# Nanobody design against a YdhR family protein

The target was a YdhR family protein from *Paraburkholderia saeva*.

Target sequence: MIGVFVTFRYGDNFDERAVRKIAETARGKFEVMPGLRSKAFTFNSGKREATNFYVWESEDAAKAFFIDELLDRVTGLYGVRPDVEFVQIAALVENAPQSHRPRVSPSARRTGASPCPRPARMRRGRRPGRPAETGIAARAVTWRGHTTGLC

Starting nanobody, numbered sequentially along the chain: QVQLVESGGGLVQAGGSLRLSCAASGRTSSILYSAWFRQAPGKEREFVAAVYRGGGTLYADSVKGRFTISRDNAKNTVFLQMNSLKPEDTAVYYCAALGLDDDSPLSLFSSYWGQGTQVTVSS

Folding the sequences together gives this model.
Amino acid sequence: MIGVFVTFRYGDNFDERAVRKIAETARGKFEVMPGLRSKAFTFNSGKREATNFYVWESEDAAKAFFIDELLDRVTGLYGVRPDVEFVQIAALVENAPQSHRPRVSPSARRTGASPCPRPARMRRGRRPGRPAETGIAARAVTWRGHTTGLC
Amino acid sequence: QVQLVESGGGLVQAGGSLRLSCAASGRTSSILYSAWFRQAPGKEREFVAAVYRGGGTLYADSVKGRFTISRDNAKNTVFLQMNSLKPEDTAVYYCAALGLDDDSPLSLFSSYWGQGTQVTVSS
């Protein structure tokens, strides 16, 4: 099981409404994707970034998805090339159902395959070890309000 | 785009074997992965096996050690070898592929599905 952070550093071109719309329109494309356990579409307006967090069954599944051709298309569509960081998952905790409708059933007992609802590390702001390693000086690119297509 | 055609379904006794085939045509070089799903009556469609562009595979726990997915890249065909079949394996089996979408630039990628082939495992 492997995690992937995909970070779009929009800078001055950040548009929260456009980022929310991308997430809304793209949800369905990921709901039955083999090898994908979960995906969170996230953003941080203070940093002017969007970070998608993926939990994959295997590294082979994630690597087959995040090929250069897909990333090139994503760059053309969103105007920034995302940073992709693979991370090892030491543990995955999924709590019992709350106010949201869970997929848990008696026969499908939780195996720790879903993300924790409250991972403080995801929201620490200025933390080392995020995909800051690339250091690529991206040019400012105008967001065109694209409607679909997510990595 | 990509068209998928399944074959090889049928009736077999428990403990027997079947081999499913999925022939792909069209823009097959854009396929990121191919997979098999199945749907039994009254149940949701479930994942069975996948083979990724790099050759890696993934199996549902219920079929590990009994089913093998493979690909012949020269023929653009994906196979599912099903051994030690059980009545619980009875379902319609669907071939699926995820491919990069050149006809819809806003979509980036699309899922393609075959029509399905029936597998029936009798006691």
């Amino acid at each position: 099981m492997i995690g992937v952070f995909v970070t779009f550093r929009y800078g001055d071109n950040f548009d929260e409404r456009a980022v929310r719309k991308i997430a809304e329109t793209a949800r369905g494309k990921f709901e039955v994707m083999p090898g994908l356990r979960s995906k969170a579409f996230t953003f941080n307006s203070g940093k002017r970034e969007a970070t998608n967090f993926y939990v994959w069954e295997s590294e082979d599944a994630a690597k087959a998805f995040f090929i250069d051709e897909l990333l090139d298309r994503v760059t053309g569509l969103y105007g920034v090339r995302p940073d992709v960081e693979f991370v090892q998952i030491a543990a995955l905790v999924e709590n019992a159902p709350q106010s949201h409708r869970p997929r848990v059933s008696p026969s499908a007992r939780r195996t720790g395959a879903s993300p924790c609802p409250r991972p403080a590390r995801m929201r620490r702001g200025r933390r080392p070890g995020r995909p800051a390693e690339t250091g690529i000086a991206a040019r400012a690119v105008t967001w065109r309000g694209h409607t679909t297509g997510l990595c | 785009q990509v068209q998928l055609v399944e074959s090889g379904g049928g009736l077999v006794q428990a403990g027997g074997s079947l081999r499913l085939s999925c022939a792909a045509s069209g823009r097959t070089s854009s396929i990121l992965y191919s997979a098999w799903f199945r749907q039994a009556p009254g149940k949701e469609r479930e994942f069975v096996a996948a083979v990724y562009r790099g050759g890696g595979t993934l199996y549902a726990d219920s079929v590990k050690g009994r089913f093998t997915i493979s690909r012949d890249n020269a023929k653009n065909t994906v196979f599912l070898q099903m051994n030690s079949l059980k009545p619980e394996d009875t379902a319609v089996y669907y071939c699926a592929a995820l491919g990069l979408d050149d006809d819809s630039p806003l979509s980036l990628f699309s899922s393609y599905w075959g029509q399905g082939t029936q597998v029936t495992v009798s006691s």

All structures and effects on binding described here were computed predictions, not measurements.

## The CDR3 and CDR2 loops

The first step, S111D, was predicted to impair binding. Ser111 in CDR3 had no lasting contact, whereas aspartate formed a salt bridge with target Lys29. However, the binder moved, and its Phe109 lost a backbone hydrogen bond to that lysine while its Leu98 left target Phe65. The new charge pair and some fresh packing apparently did not cover the cost, and the starting design remained the parent.

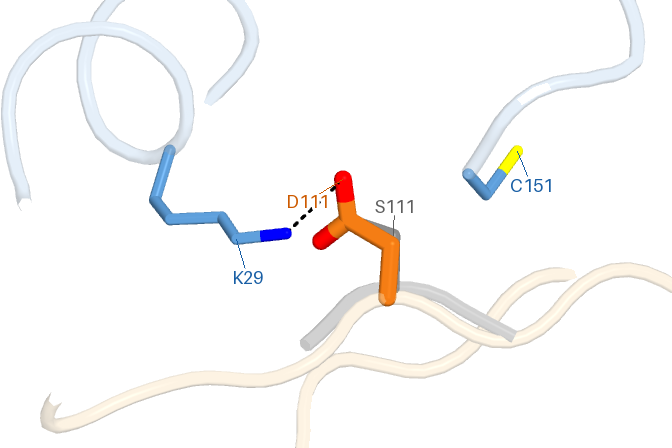
S111D near target Lys29, with the old side chain gray, the new one orange and target residues blue, as in all close-ups. Each close-up shows one of several predicted models, with close polar atoms joined by dashes; some don't hold up in repeat predictions, and the text doesn't count them.

Y52R+G56S, both in CDR2, gave a poorer predicted binder. Tyr52 had hydrogen-bonded to the backbone of target Pro34 and rested against Ala61 and Ala64. Arginine instead reached the Lys63 backbone and Ile67, with the binder docked differently, and Ser56 lost the glycine's faint contact with target Asp60. Giving up the tyrosine's contacts may have mattered, though the two mutations could not be separated.

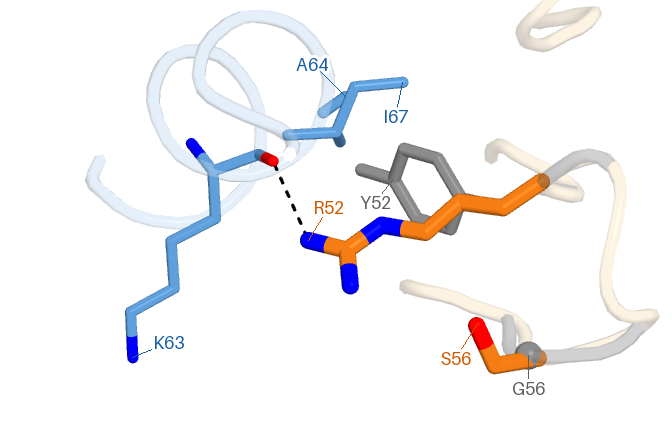
Y52R+G56S with target Lys63, Ala64 and Ile67, the parent overlaid on the new pose.

With L106D+L108V in CDR3, predicted affinity increased. Leu106 had only grazed the target, and aspartate kept a light touch on target Leu77. Leu108 had lain against target Arg73, Val74 and Leu77, while the shorter valine settled against Leu70, Arg73 and Val74. A charge may suit the largely exposed position 106, or valine may fit the helix better. The pair became the new parent.

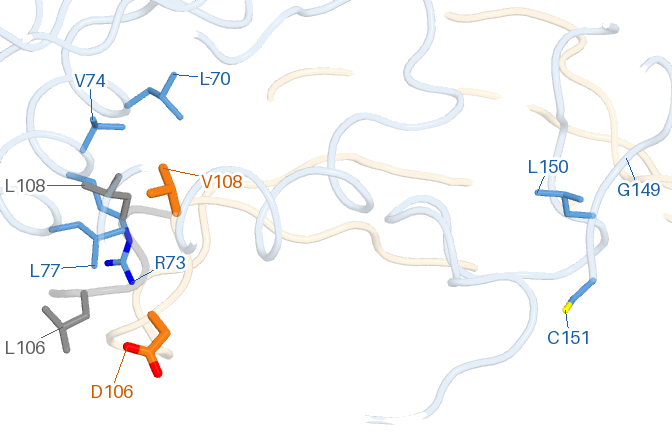
L106D+L108V with target Leu70, Arg73, Val74 and Leu77.

## CDR1 and the other loops

L32F+R53K produced a large predicted loss. Leu32 in CDR1 had sat against target Phe65 and Ile67, and phenylalanine added Leu70. In CDR2, Lys53 preserved the arginine's salt bridge with target Glu69. Locally little was missing, but the binder was displaced: its Tyr52 left target Asp60 and Ala61, and framework Phe37 left target Pro34. The bulkier ring may have pushed those contacts apart.

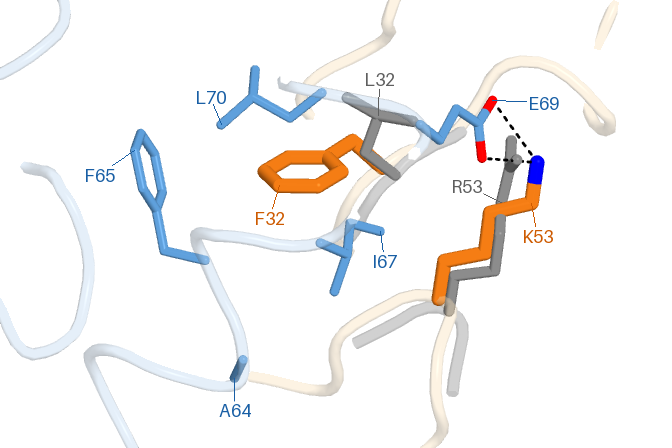
L32F+R53K with target Phe65, Ile67, Glu69 and Leu70, the parent overlaid on the new pose.

S104D left predicted affinity essentially unchanged. Neither serine nor aspartate at this CDR3 position held a consistent contact, so the added charge had no steady partner. Binder Asp101 lost its backbone hydrogen bond to target Arg73 at no evident cost. The mutation was not kept.

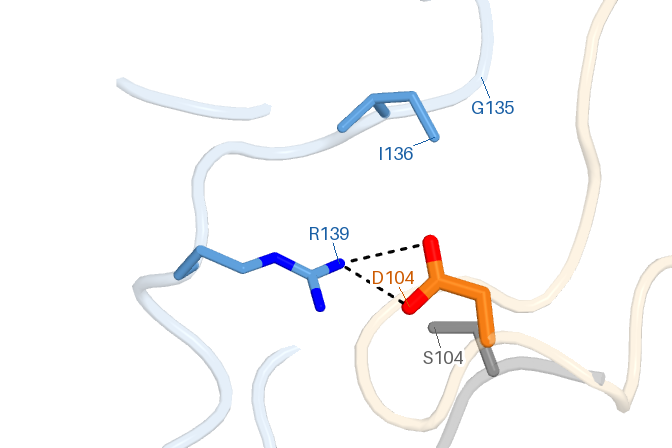
S104D with target Gly135, Ile136 and Arg139, the parent overlaid on the new pose.

Y52V+F109E was predicted to destabilize the complex severely. Val52 still touched target Asp60 and Ala61 but could not supply the tyrosine's hydrogen bond to Pro34. In CDR3, Phe109 had nestled among target Lys29, Phe30, Met33 and Phe65. Glutamate retained the backbone hydrogen bond to Lys29 but traded that largely nonpolar cluster for Leu150, and the binder adopted another orientation. Losing either aromatic ring could have contributed.

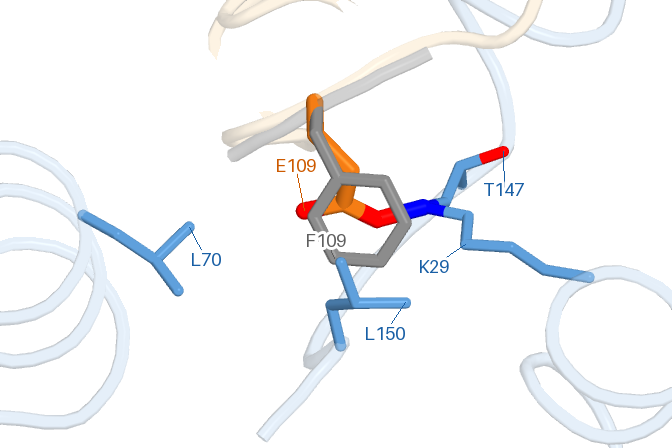
F109E with target Lys29, Leu70 and Leu150, the parent overlaid on the new pose.

After L32Q+L58D, predicted affinity decreased sharply. The polar Gln32 only brushed target Ala64 and Ile67, where leucine had fitted against Phe65 and Ile67. Asp58 in CDR2 replaced a light contact near target Pro34 with a hydrogen bond to target Ser58. Binder Tyr33 gained a hydrogen bond to the Pro34 backbone, but Tyr52 lost its own, and framework Phe47 left the proline. The new polar contacts seemed a poor substitute for nonpolar packing.

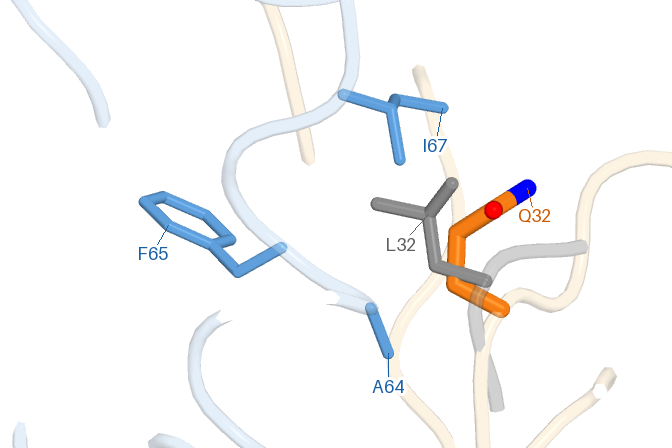
L32Q with target Ala64, Phe65 and Ile67.

Y52M+P105I was a predicted loss. Methionine covered the same target residues as tyrosine, Asp60, Ala61 and Ala64, but had no hydroxyl to offer the Pro34 backbone. Ile105 in CDR3, like the proline, merely skimmed target Leu77. The missing hydrogen bond was a plausible cause, although removing proline could also have loosened the loop.

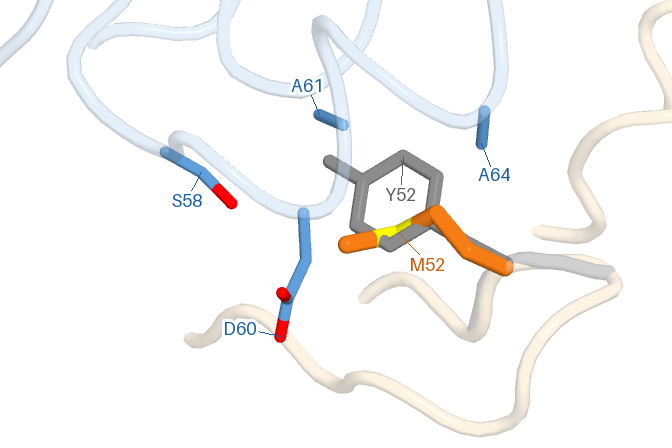
Y52M with target Asp60, Ala61 and Ala64, the parent overlaid on the new pose.

L32F alone was predicted to impair binding greatly. Phenylalanine met the same target residues as leucine, Phe65 and Ile67, so the contacts did not explain the result, though the binder's altered placement hinted at a poor fit for the ring. This step showed that L32F was enough for a large predicted loss without R53K.

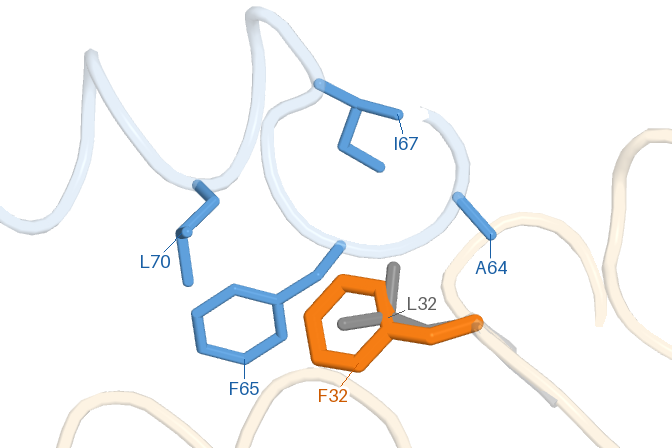
L32F with target Ala64, Phe65, Ile67 and Leu70, the parent overlaid on the new pose.

D102E+D106I, both in CDR3, made a poorer predicted binder. Asp102 had formed a salt bridge with target Arg73, but the longer glutamate hardly reached it, suggesting that geometry mattered as well as charge. Ile106 only grazed target Leu77 and Tyr78, gaining little from its hydrophobicity. Packing also rearranged elsewhere, with binder Leu98 leaving target Phe65. The L106D+L108V design remained the parent.

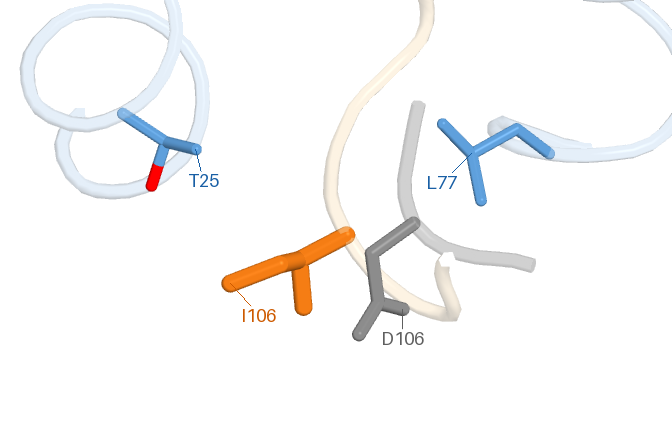
D106I with target Thr25 and Leu77.

## CDR2 beside target Asp60 to Ala64

G56V was predicted to improve binding. Glycine had scarcely touched target Asp60, whereas valine lay against Asp60, Ala61 and Ala64. Small alanines leave room on a helix face, which a compact branched side chain probably filled. Binder Tyr52 gained packing with target Pro34 and Phe65, and binder Leu58 with Pro34, although Tyr33 and Phe37 gave up contacts with target Met33 and Pro34, respectively. Val56 joined the parent.

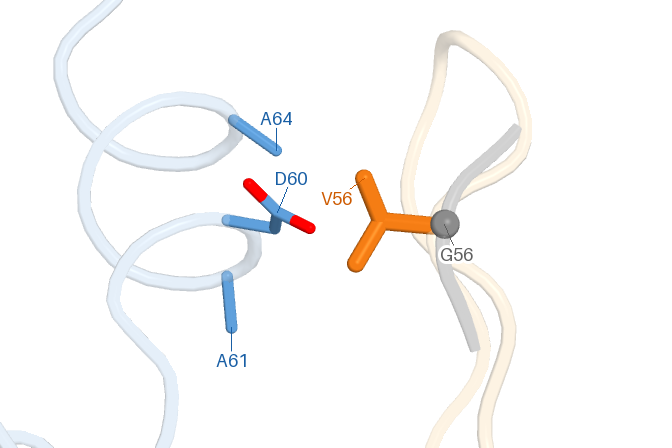
G56V with target Asp60, Ala61 and Ala64.

Y52R, now on its own, brought a large predicted loss. In the parent, Tyr52 hydrogen-bonded to target Pro34 and fitted among Pro34, Ala61, Ala64 and Phe65. The arginine variant could not be placed reliably on the target, so its contacts were unknown. A flexible, charged side chain presumably suited this nonpolar site poorly.

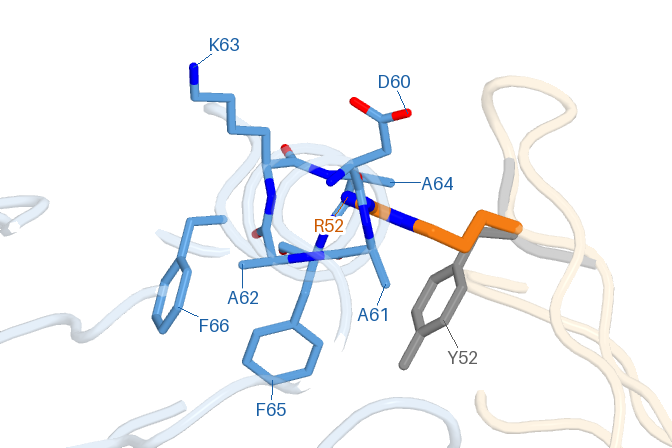
Y52R with target Asp60 through Phe66, the variant overlaid on the parent's pose.

## CDR2 and CDR3 along the target's helices

R53I+F109E was a far poorer predicted binder. Isoleucine gave up the salt bridge from binder Arg53 to target Glu69 and made only glancing contacts with Ala64 and Ile67. Glu109 formed a salt bridge and a backbone hydrogen bond with target Lys29 but abandoned the ring's contacts with Phe30, Phe65 and Leu70. As with S111D, pairing an acid with Lys29 did not appear to offset the losses, which here came from two mutations at once.

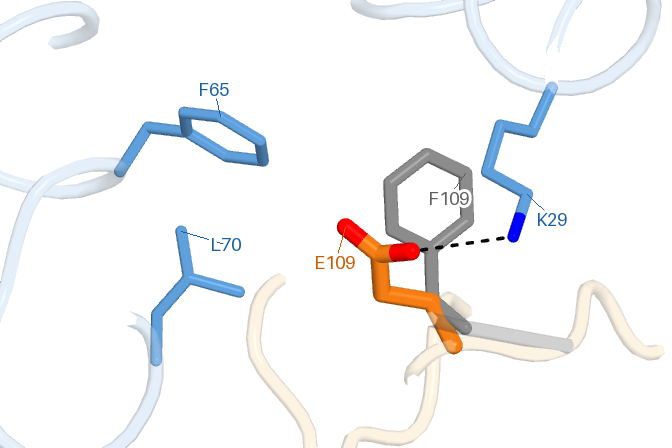
F109E with target Lys29, Phe65 and Leu70, the parent overlaid on the new pose.

S107A in CDR3 made no appreciable difference to predicted binding. Alanine kept the backbone hydrogen bond to target Arg73 and lost the serine's hydrogen bond to target Thr148, which therefore seemed dispensable. The parent kept its serine.

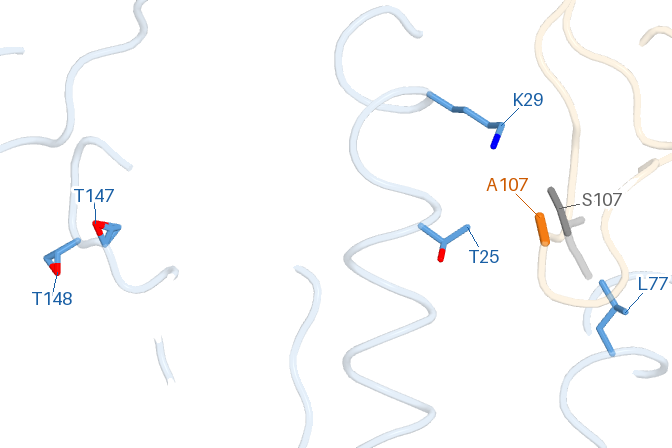
S107A with target Leu77, Thr147 and Thr148.

G54T+L100F was a predicted gain. Gly54 in CDR2 had no persistent contact, while threonine reached target Ala64. In CDR3, Leu100 had touched target Glu69 and Leu70, and phenylalanine extended this to Ile67 and Arg73. Binder Leu98 picked up target Lys29 and Met33, while binder residues 101, 107 and 108 lost backbone hydrogen bonds to Arg73. Broader packing probably outweighed those bonds, though neither mutation was tested alone. Both were kept.

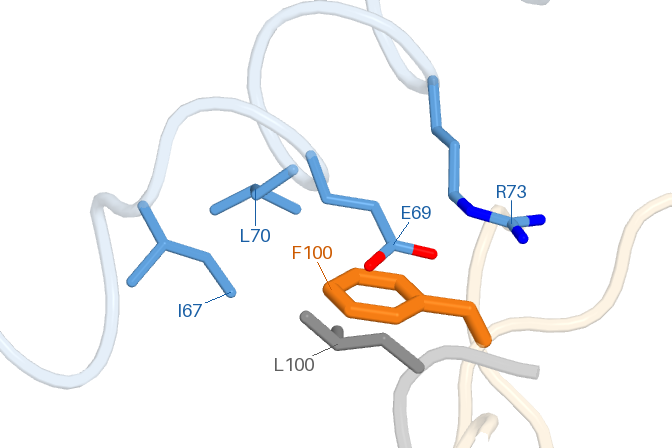
L100F with target Ile67, Glu69, Leu70 and Arg73.

## The whole interface

The best design combined G54T+G56V+L100F+L106D+L108V. It was a much better predicted binder than the start, with a confidently modelled interface.

Final sequence: QVQLVESGGGLVQAGGSLRLSCAASGRTSSILYSAWFRQAPGKEREFVAAVYRTGVTLYADSVKGRFTISRDNAKNTVFLQMNSLKPEDTAVYYCAALGFDDDSPDSVFSSYWGQGTQVTVSS

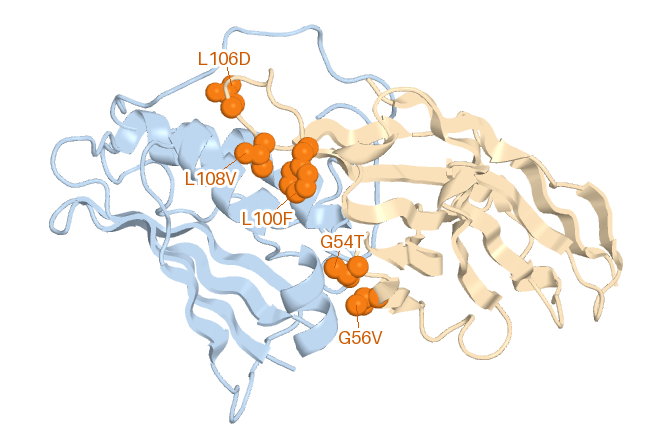
The final complex, with the target pale blue, the binder pale orange and side chains that differ from the start as orange spheres.

The predictions favored close, mostly nonpolar packing around target Pro34, Ala64, Phe65, Ile67 and Leu70. On the binder, that meant tyrosine at 52, combining a ring with a hydrogen bond to the Pro34 backbone, leucine at 32 against Phe65 and Ile67, and phenylalanine at 109 against Lys29, Phe65 and Leu70. Binder Tyr33, Phe47, Ala50 and Leu58 also surrounded the proline.

Compact side chains were favored over the target's alanines, most clearly Val56. Thr54, Phe100 and Val108 also belonged to predicted gains, though only within pairs. Around this packing, the final model placed salt bridges from binder Arg53, Asp102 and Asp106 to target Glu69, Arg73 and Lys21, respectively.

The predictions argued most directly against phenylalanine at binder position 32, arginine at 52 and aspartate at 111. Paired mutations also cautioned against other replacements for Tyr52, glutamine at 32 and glutamate at 102 or 109. Overall, they favored filling unused space while preserving the nonpolar contacts, and disfavored trading those contacts for a new salt bridge.